# Mutating a minibinder against a SUI1 homolog

The target is the protein translation factor SUI1 homolog from Nitrososphaeria.

Target sequence: MLKRLDEDDVKITVQLDVIKRGKRVTTIKGFTNEEQIASTAHELKKSIGTGGTYKNGIIVLQGDHRSKVTDFLLSKGFDKDAIEVI

Starting binder: NNEEDEELDELIDLFEFLVSLANSGDPTARRIARRGFRILRDIFRELARENPEDREYIELYIDMIEDFEKEEEQQ

Computed backbone of the complex, before any changes:
């Protein structure tokens, strides 16, 4: 009966990964729309001022940017409960 | 092994420096970074071919450089 859908009913995971050599990247998972993934990656790289790419539905940003990514997602209307930060 | 690891670390440090240079807001610095990324991309490609164990890891940096280059073309 009640059909209240947020724009995204997909949970977004923002995760710090420590890759080889102790380097840090921020990964963002959960988007399913390829154009959304590409535009989100582009916006994040510009607003944060870092390097990044996307592959297989995952956005990867150079460095630990979990806080800035979370703020970005909130500004786009994601509910705090739809964002998991690890 | 450790020697190859140190060379890779130095190349990744250069990558991080070029990212910083590209995002400094200075058009000359961005042009310099663009040239640096092109050279570094070629080095990473050769290194990935020579080191299958590190291939996926190195390809992450190649992908990031290629994304930067695509964005420069769209300006």

Every binding outcome here was judged from computed structures, and nothing was measured.

1. The first step was L8→Q + V19→S + D63→H + D67→Q. In binder helix 1, L8 touched target R21 and V19 touched target T50 and G51. In helix 3, both aspartates met target T53, and D63 paired with target K55. Predicted binding was reduced, so the starting design remained the baseline. Q8 added a hydrogen bond, but the G51 contact, K55 salt bridge and a hydrogen bond to T53 disappeared, probably outweighing it.

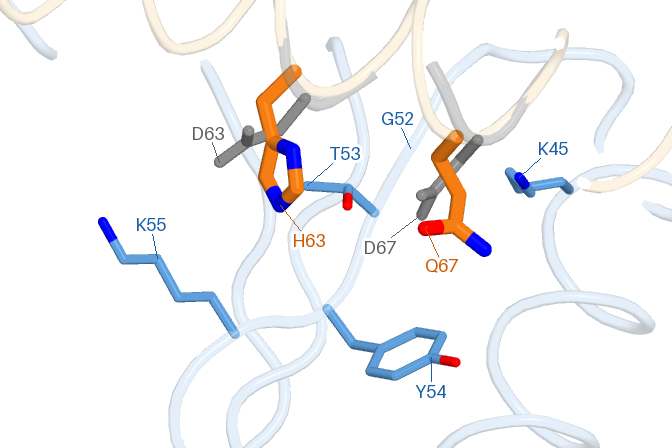
D67→Q and D63→H near target K45, T53 and K55, with old side chains gray, new ones orange and target residues blue. In every panel, a dashed line is a polar contact in that particular model; the discussion ignores those that don't recur across predictions.

2. F15→H + E71→D changed a helix 1 ring resting against target Q62 and a helix 3 acid engaging target H42 and K45. Predicted binding improved, and both mutations entered the baseline. H15 hydrogen-bonded to Q62, while D71 kept the glutamate's contacts. A polar ring may suit the glutamine's amide better, though neither mutation was tested alone.

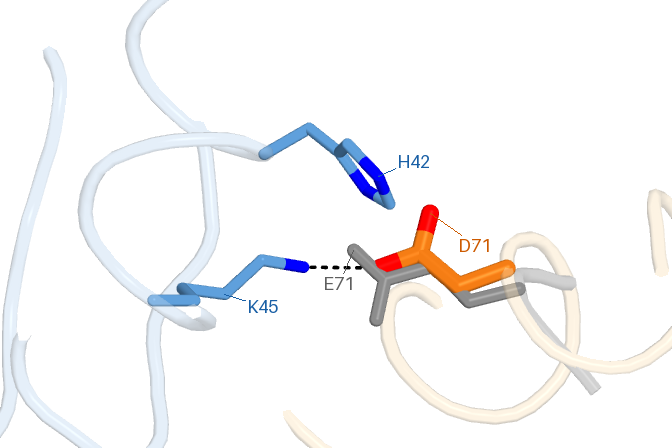
E71→D beside target H42 and K45.

3. D5→E + V19→A altered helix 1, where D5 held target R21 through a salt bridge and a backbone hydrogen bond, and V19 covered target T50 and G51. The predicted loss was large. E5 lost both polar interactions and A19 only grazed the surface. Glycine leaves the target's backbone exposed, and alanine may be too short to cover it.

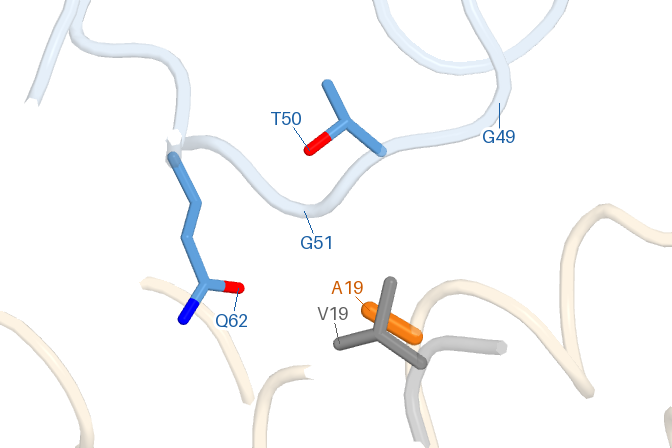
V19→A near target G49, T50, G51 and Q62.

4. Next came D9→L + V19→A + G36→R + M64→F. D9 had paired with target R21, V19 and M64 lay along target T50 to T53, and G36 in helix 2 had no lasting contact. Predicted binding was sharply reduced. L9 leaned on R21, R36 stayed uninvolved and A19 lost its packing. F64 reached target V60 and Q62, but binder L60 lost V60, so the ring may merely have displaced a neighbor.

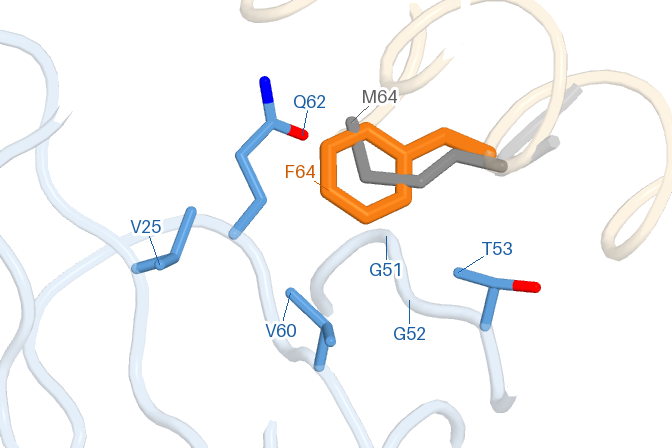
M64→F among target G52, T53, V60 and Q62.

5. L8→F + D67→S replaced a leucine against target R21 and an aspartate that, in this baseline, paired with target K45 and touched target T53. Predicted binding was essentially unchanged, and neither mutation was kept. F8 still met R21. S67 hydrogen-bonded to K45 and the backbone of target G52, plausibly compensating for the salt bridge.

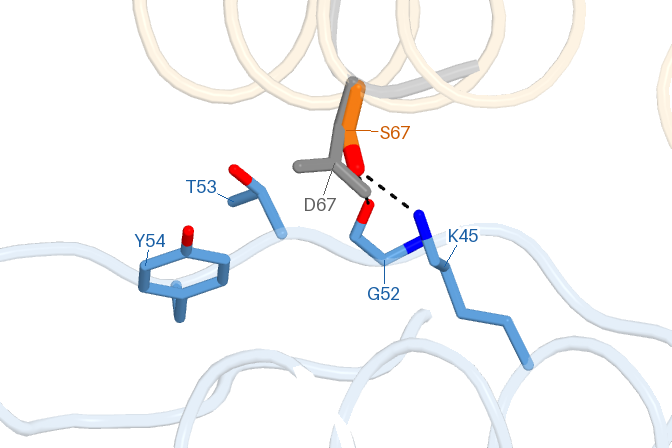
D67→S beside target K45, G52 and T53.

6. D5→N + E16→K removed the helix 1 acids paired with target R21 and K23, respectively. The result was a predicted loss. N5 kept only the backbone hydrogen bond, and K16 found no stable partner. This basic patch probably favors acids and may repel an added lysine.

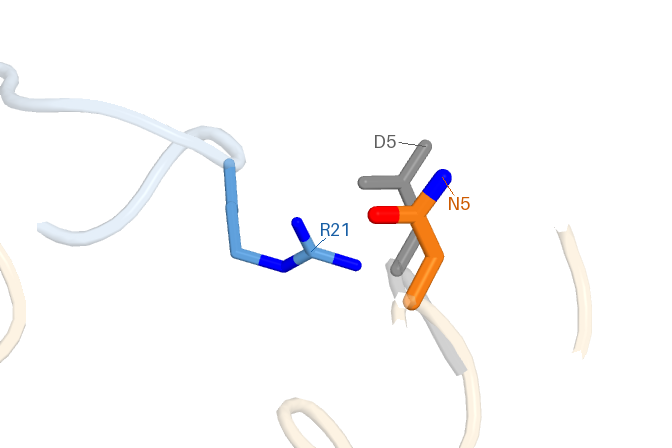
D5→N next to target R21.

7. D5→E + V19→A + Y57→P + M64→F revisited the contacts with target R21 and T50 to T53. It also changed Y57 in helix 3, which lay across target I19, K20 and R21 and hydrogen-bonded to the K20 backbone. A large predicted loss followed. E5 kept a salt bridge and F64 reached further, but A19 lost its packing and P57 touched only K20. Proline cannot replace the ring's surface or hydroxyl and may also strain the helix.

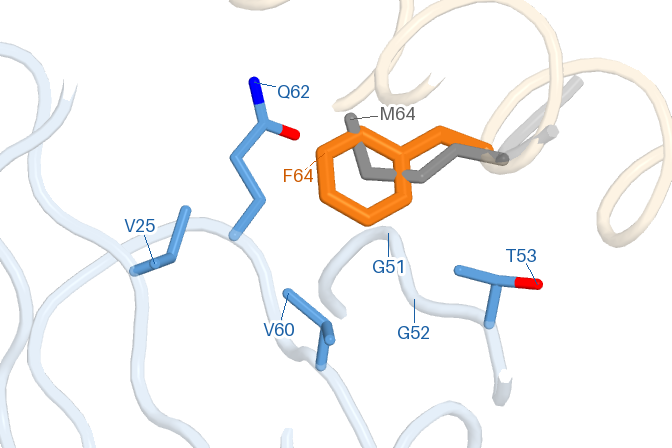
M64→F facing target G52, T53, V60 and Q62.

8. In E16→S + Y61→S, the glutamate had paired with target K23, while the helix 3 tyrosine only brushed target K23 and Q62. Predicted binding was greatly reduced. S16 hydrogen-bonded to the target's G49 backbone and S61 to Q62, but binder H15 and Y57 lost their own hydrogen bonds. The new bonds seem to have come with a less favorable pose.

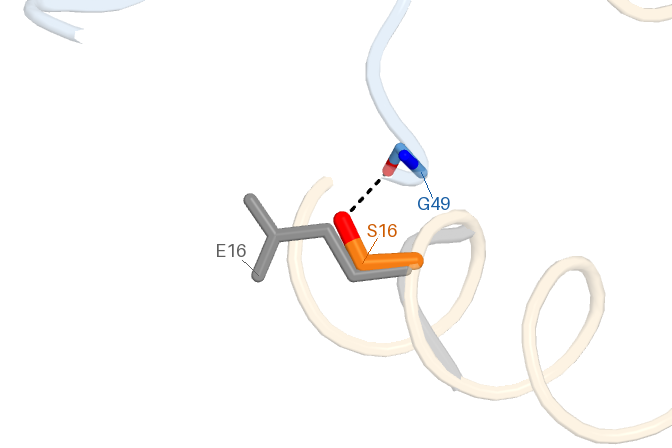
E16→S near target G49, with the old binder laid onto the new pose.

9. D5→E + V19→A + Y57→P + D63→A changed residues contacting the target's I19 to R21 stretch, T50, G51, T53 and K55. This brought a large predicted loss. A19 still touched T50, but E5 and A63 made no salt bridges and P57 met only target K20. The damage was probably spread across both helices.

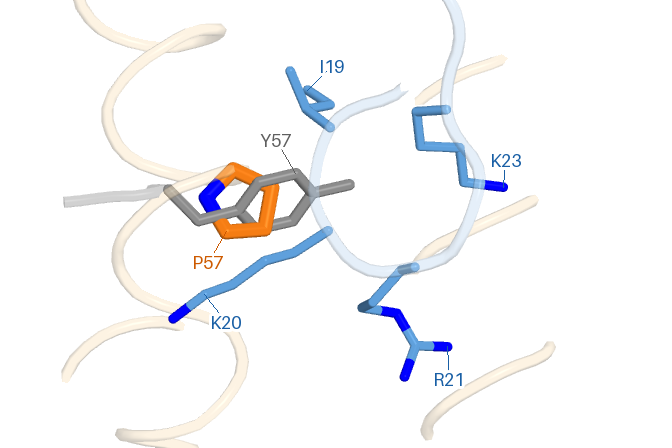
Y57→P beside target I19, K20, R21 and K23.

10. E16→V + D63→N neutralized the partners of target K23 and K55. Predicted binding was reduced. V16 settled against target Q62 and N63 stayed on target T53, but both salt bridges were gone, as was the one from binder D67 to target K45. Neutral contact apparently could not substitute for charge pairing.

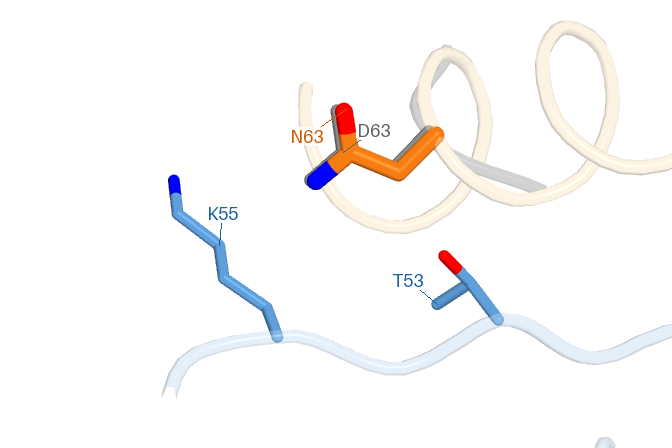
D63→N near target T53 and K55.

11. V19→D + E53→W replaced the valine over target T50 and G51 and a helix 3 residue with a backbone hydrogen bond to target K20. The pair gave a predicted loss. D19 hydrogen-bonded to T50 and the G51 backbone, while W53 hardly reached K20. Those bonds may not have repaid the cost of stripping water from a carboxylate.

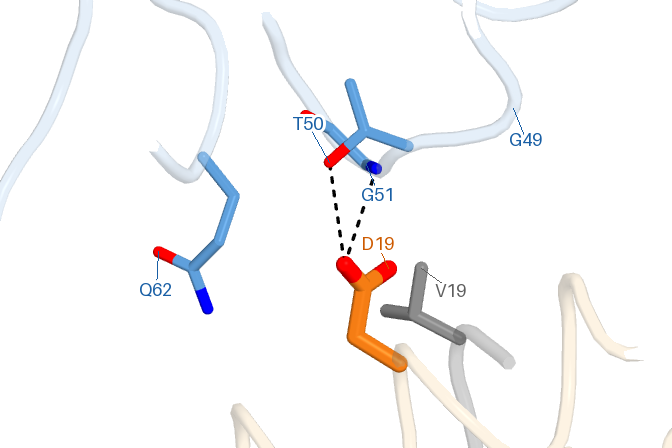
V19→D against target G49, T50, G51 and Q62.

12. E4→D + D9→L + D54→E + D67→S involved E4, which had no persistent contact, and the acids paired with target R21, K20 and K45, respectively. This was a predicted gain, and all four joined the baseline. The longer E54 in helix 3 bridged both K20 and R21, L9 rested against R21, and S67 repeated its step 5 hydrogen bonds. E54 may have taken over charge pairing while leucine covered the arginine's hydrocarbon stem, but no mutation was isolated.

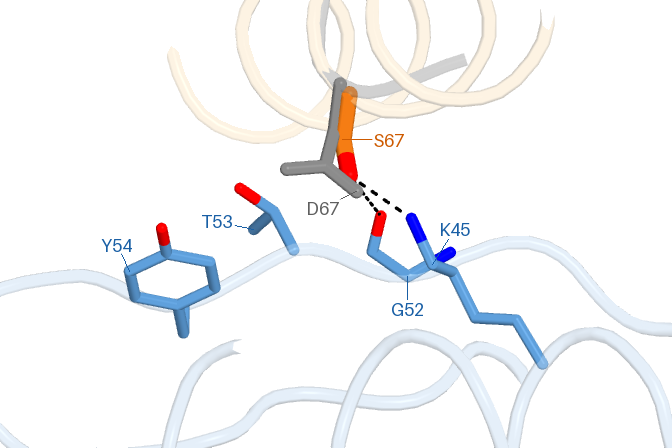
D67→S with target K45, G52, T53 and Y54.

13. E16→G + E54→Q + Y57→F + Y61→L changed the acids paired with target K20, R21 and K23, the tyrosine bonded to the K20 backbone, and the lightly contacting Y61. Predicted binding was strongly reduced. No reliable pose emerged, so contacts cannot explain it, although lost charges and a helix-weakening glycine are plausible causes.

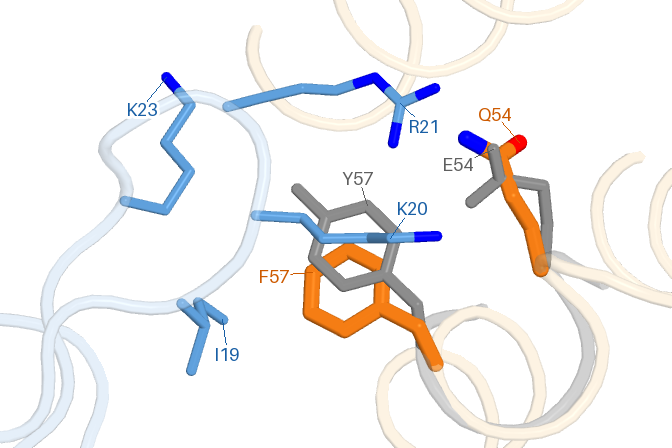
Y57→F and E54→Q near target I19, K20, R21 and K23, with the variant laid onto the earlier design's pose.

14. L9→V + E54→T shortened two partners of target R21, the second also paired with target K20. Predicted binding was reduced. V9 kept its contact, but T54 made neither salt bridge and binder Y57 lost hold of K20. Binder D5 picked up that lysine, apparently without making up the difference.

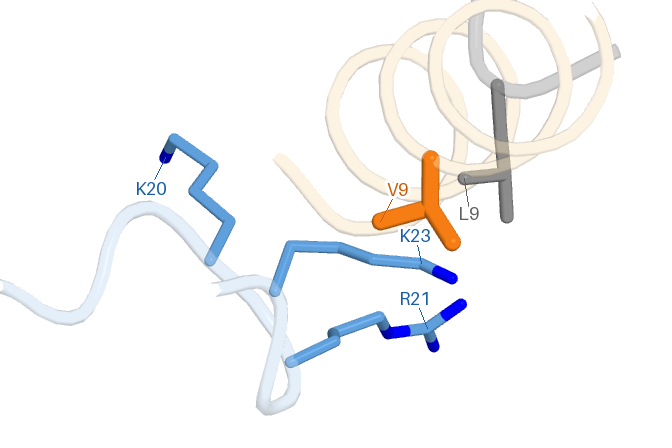
L9→V near target K20, R21 and K23.

15. V19→A + E54→D trimmed the valine on target T50 and G51 and the acid bridging target K20 and R21. The predicted loss was large. D54 preserved both salt bridges, whereas A19 only skimmed its site. That points toward lost valine packing, though the shorter acid could have contributed.

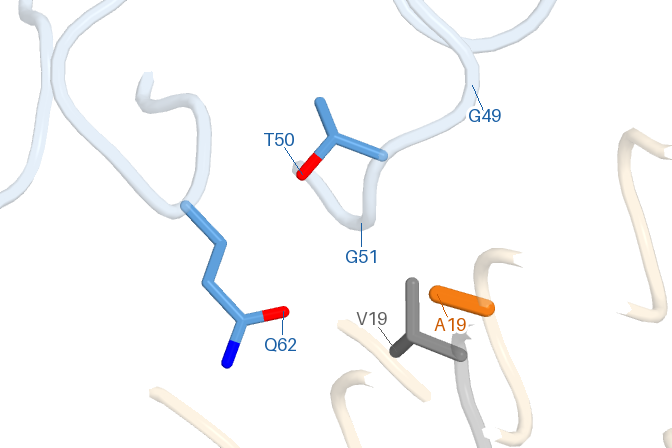
V19→A facing target G49, T50, G51 and Q62.

16. D5→E + L8→D + H15→Y + V19→Y reworked the helix 1 contacts with target R21, Q62, T50 and G51. Predicted binding was much reduced. E5 kept its salt bridge and Y19 added a bond to the T50 backbone, but D8 nearly lost contact, and Y15 and binder Y57 lacked the earlier hydrogen bonds. The larger side chains may have shifted the binder's seating.

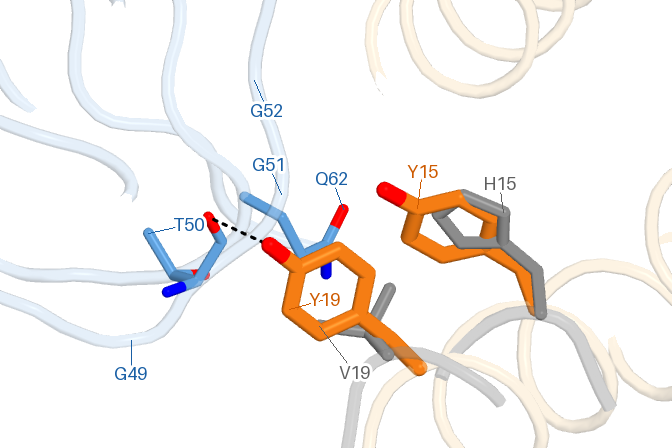
V19→Y and H15→Y near target T50, G51 and Q62.

17. In L9→W + Y61→F + M64→W + K70→R, L9 had touched target R21 and M64 target G52 and T53, while Y61 and K70 made only glancing contacts. A large predicted loss resulted. The binder could not be placed with confidence, so crowding by the tryptophans is only a guess.

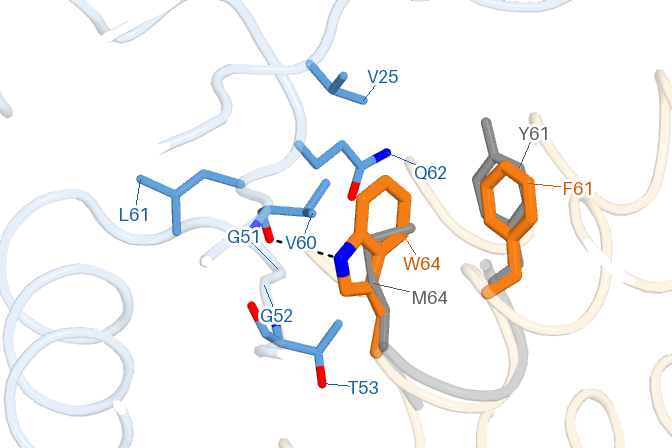
M64→W and Y61→F near target G52, T53, V60 and Q62.

18. S67→Q + D71→L altered the end of helix 3, which bonded to target H42, K45 and the G52 backbone. Predicted binding was sharply reduced, with no trustworthy pose to inspect. Leucine cannot make aspartate's polar interactions, and glutamine may be too long for the serine's site.

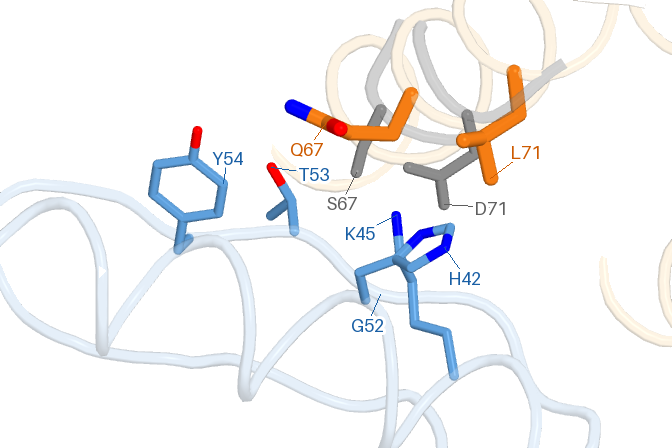
S67→Q and D71→L near target H42, K45, G52 and T53.

The best design came from step 12 and had a confidently predicted interface. It carried E4→D + D9→L + F15→H + D54→E + D67→S + E71→D relative to the start.

Final binder: NNEDDEELLELIDLHEFLVSLANSGDPTARRIARRGFRILRDIFRELARENPEEREYIELYIDMIESFEKDEEQQ

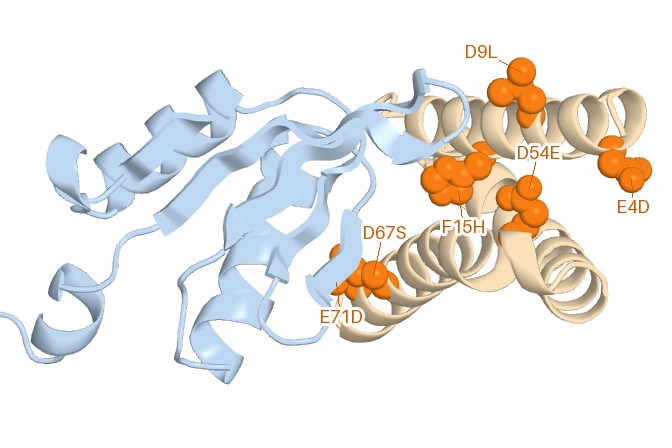
The final complex, with the target pale blue, the binder pale orange and side chains differing from the start as orange spheres.

The predictions favor acids facing the target's basic residues: binder D5 and E54 at target K20 and R21, D13 and E16 at target K23, D63 at target K55, and D71 at target K45 and H42. Binder L8, L9 and I12 add hydrophobic contact along target R21 and K23, while Y57 supplies both a ring and a hydrogen bond to the target's backbone. Over the target's glycine-containing T50 to T53 stretch, they favor medium-sized hydrophobic residues, V19 and M64, flanked by compact hydrogen-bonding ones, H15 and S67.

The changes to avoid appear to be shrinking, enlarging or adding polarity at binder position 19, removing the charge at 16, 54, 63 or 71, replacing Y57 or Y61, and putting an aromatic ring at 64. Each accompanied a predicted loss whenever tried, though always alongside other mutations.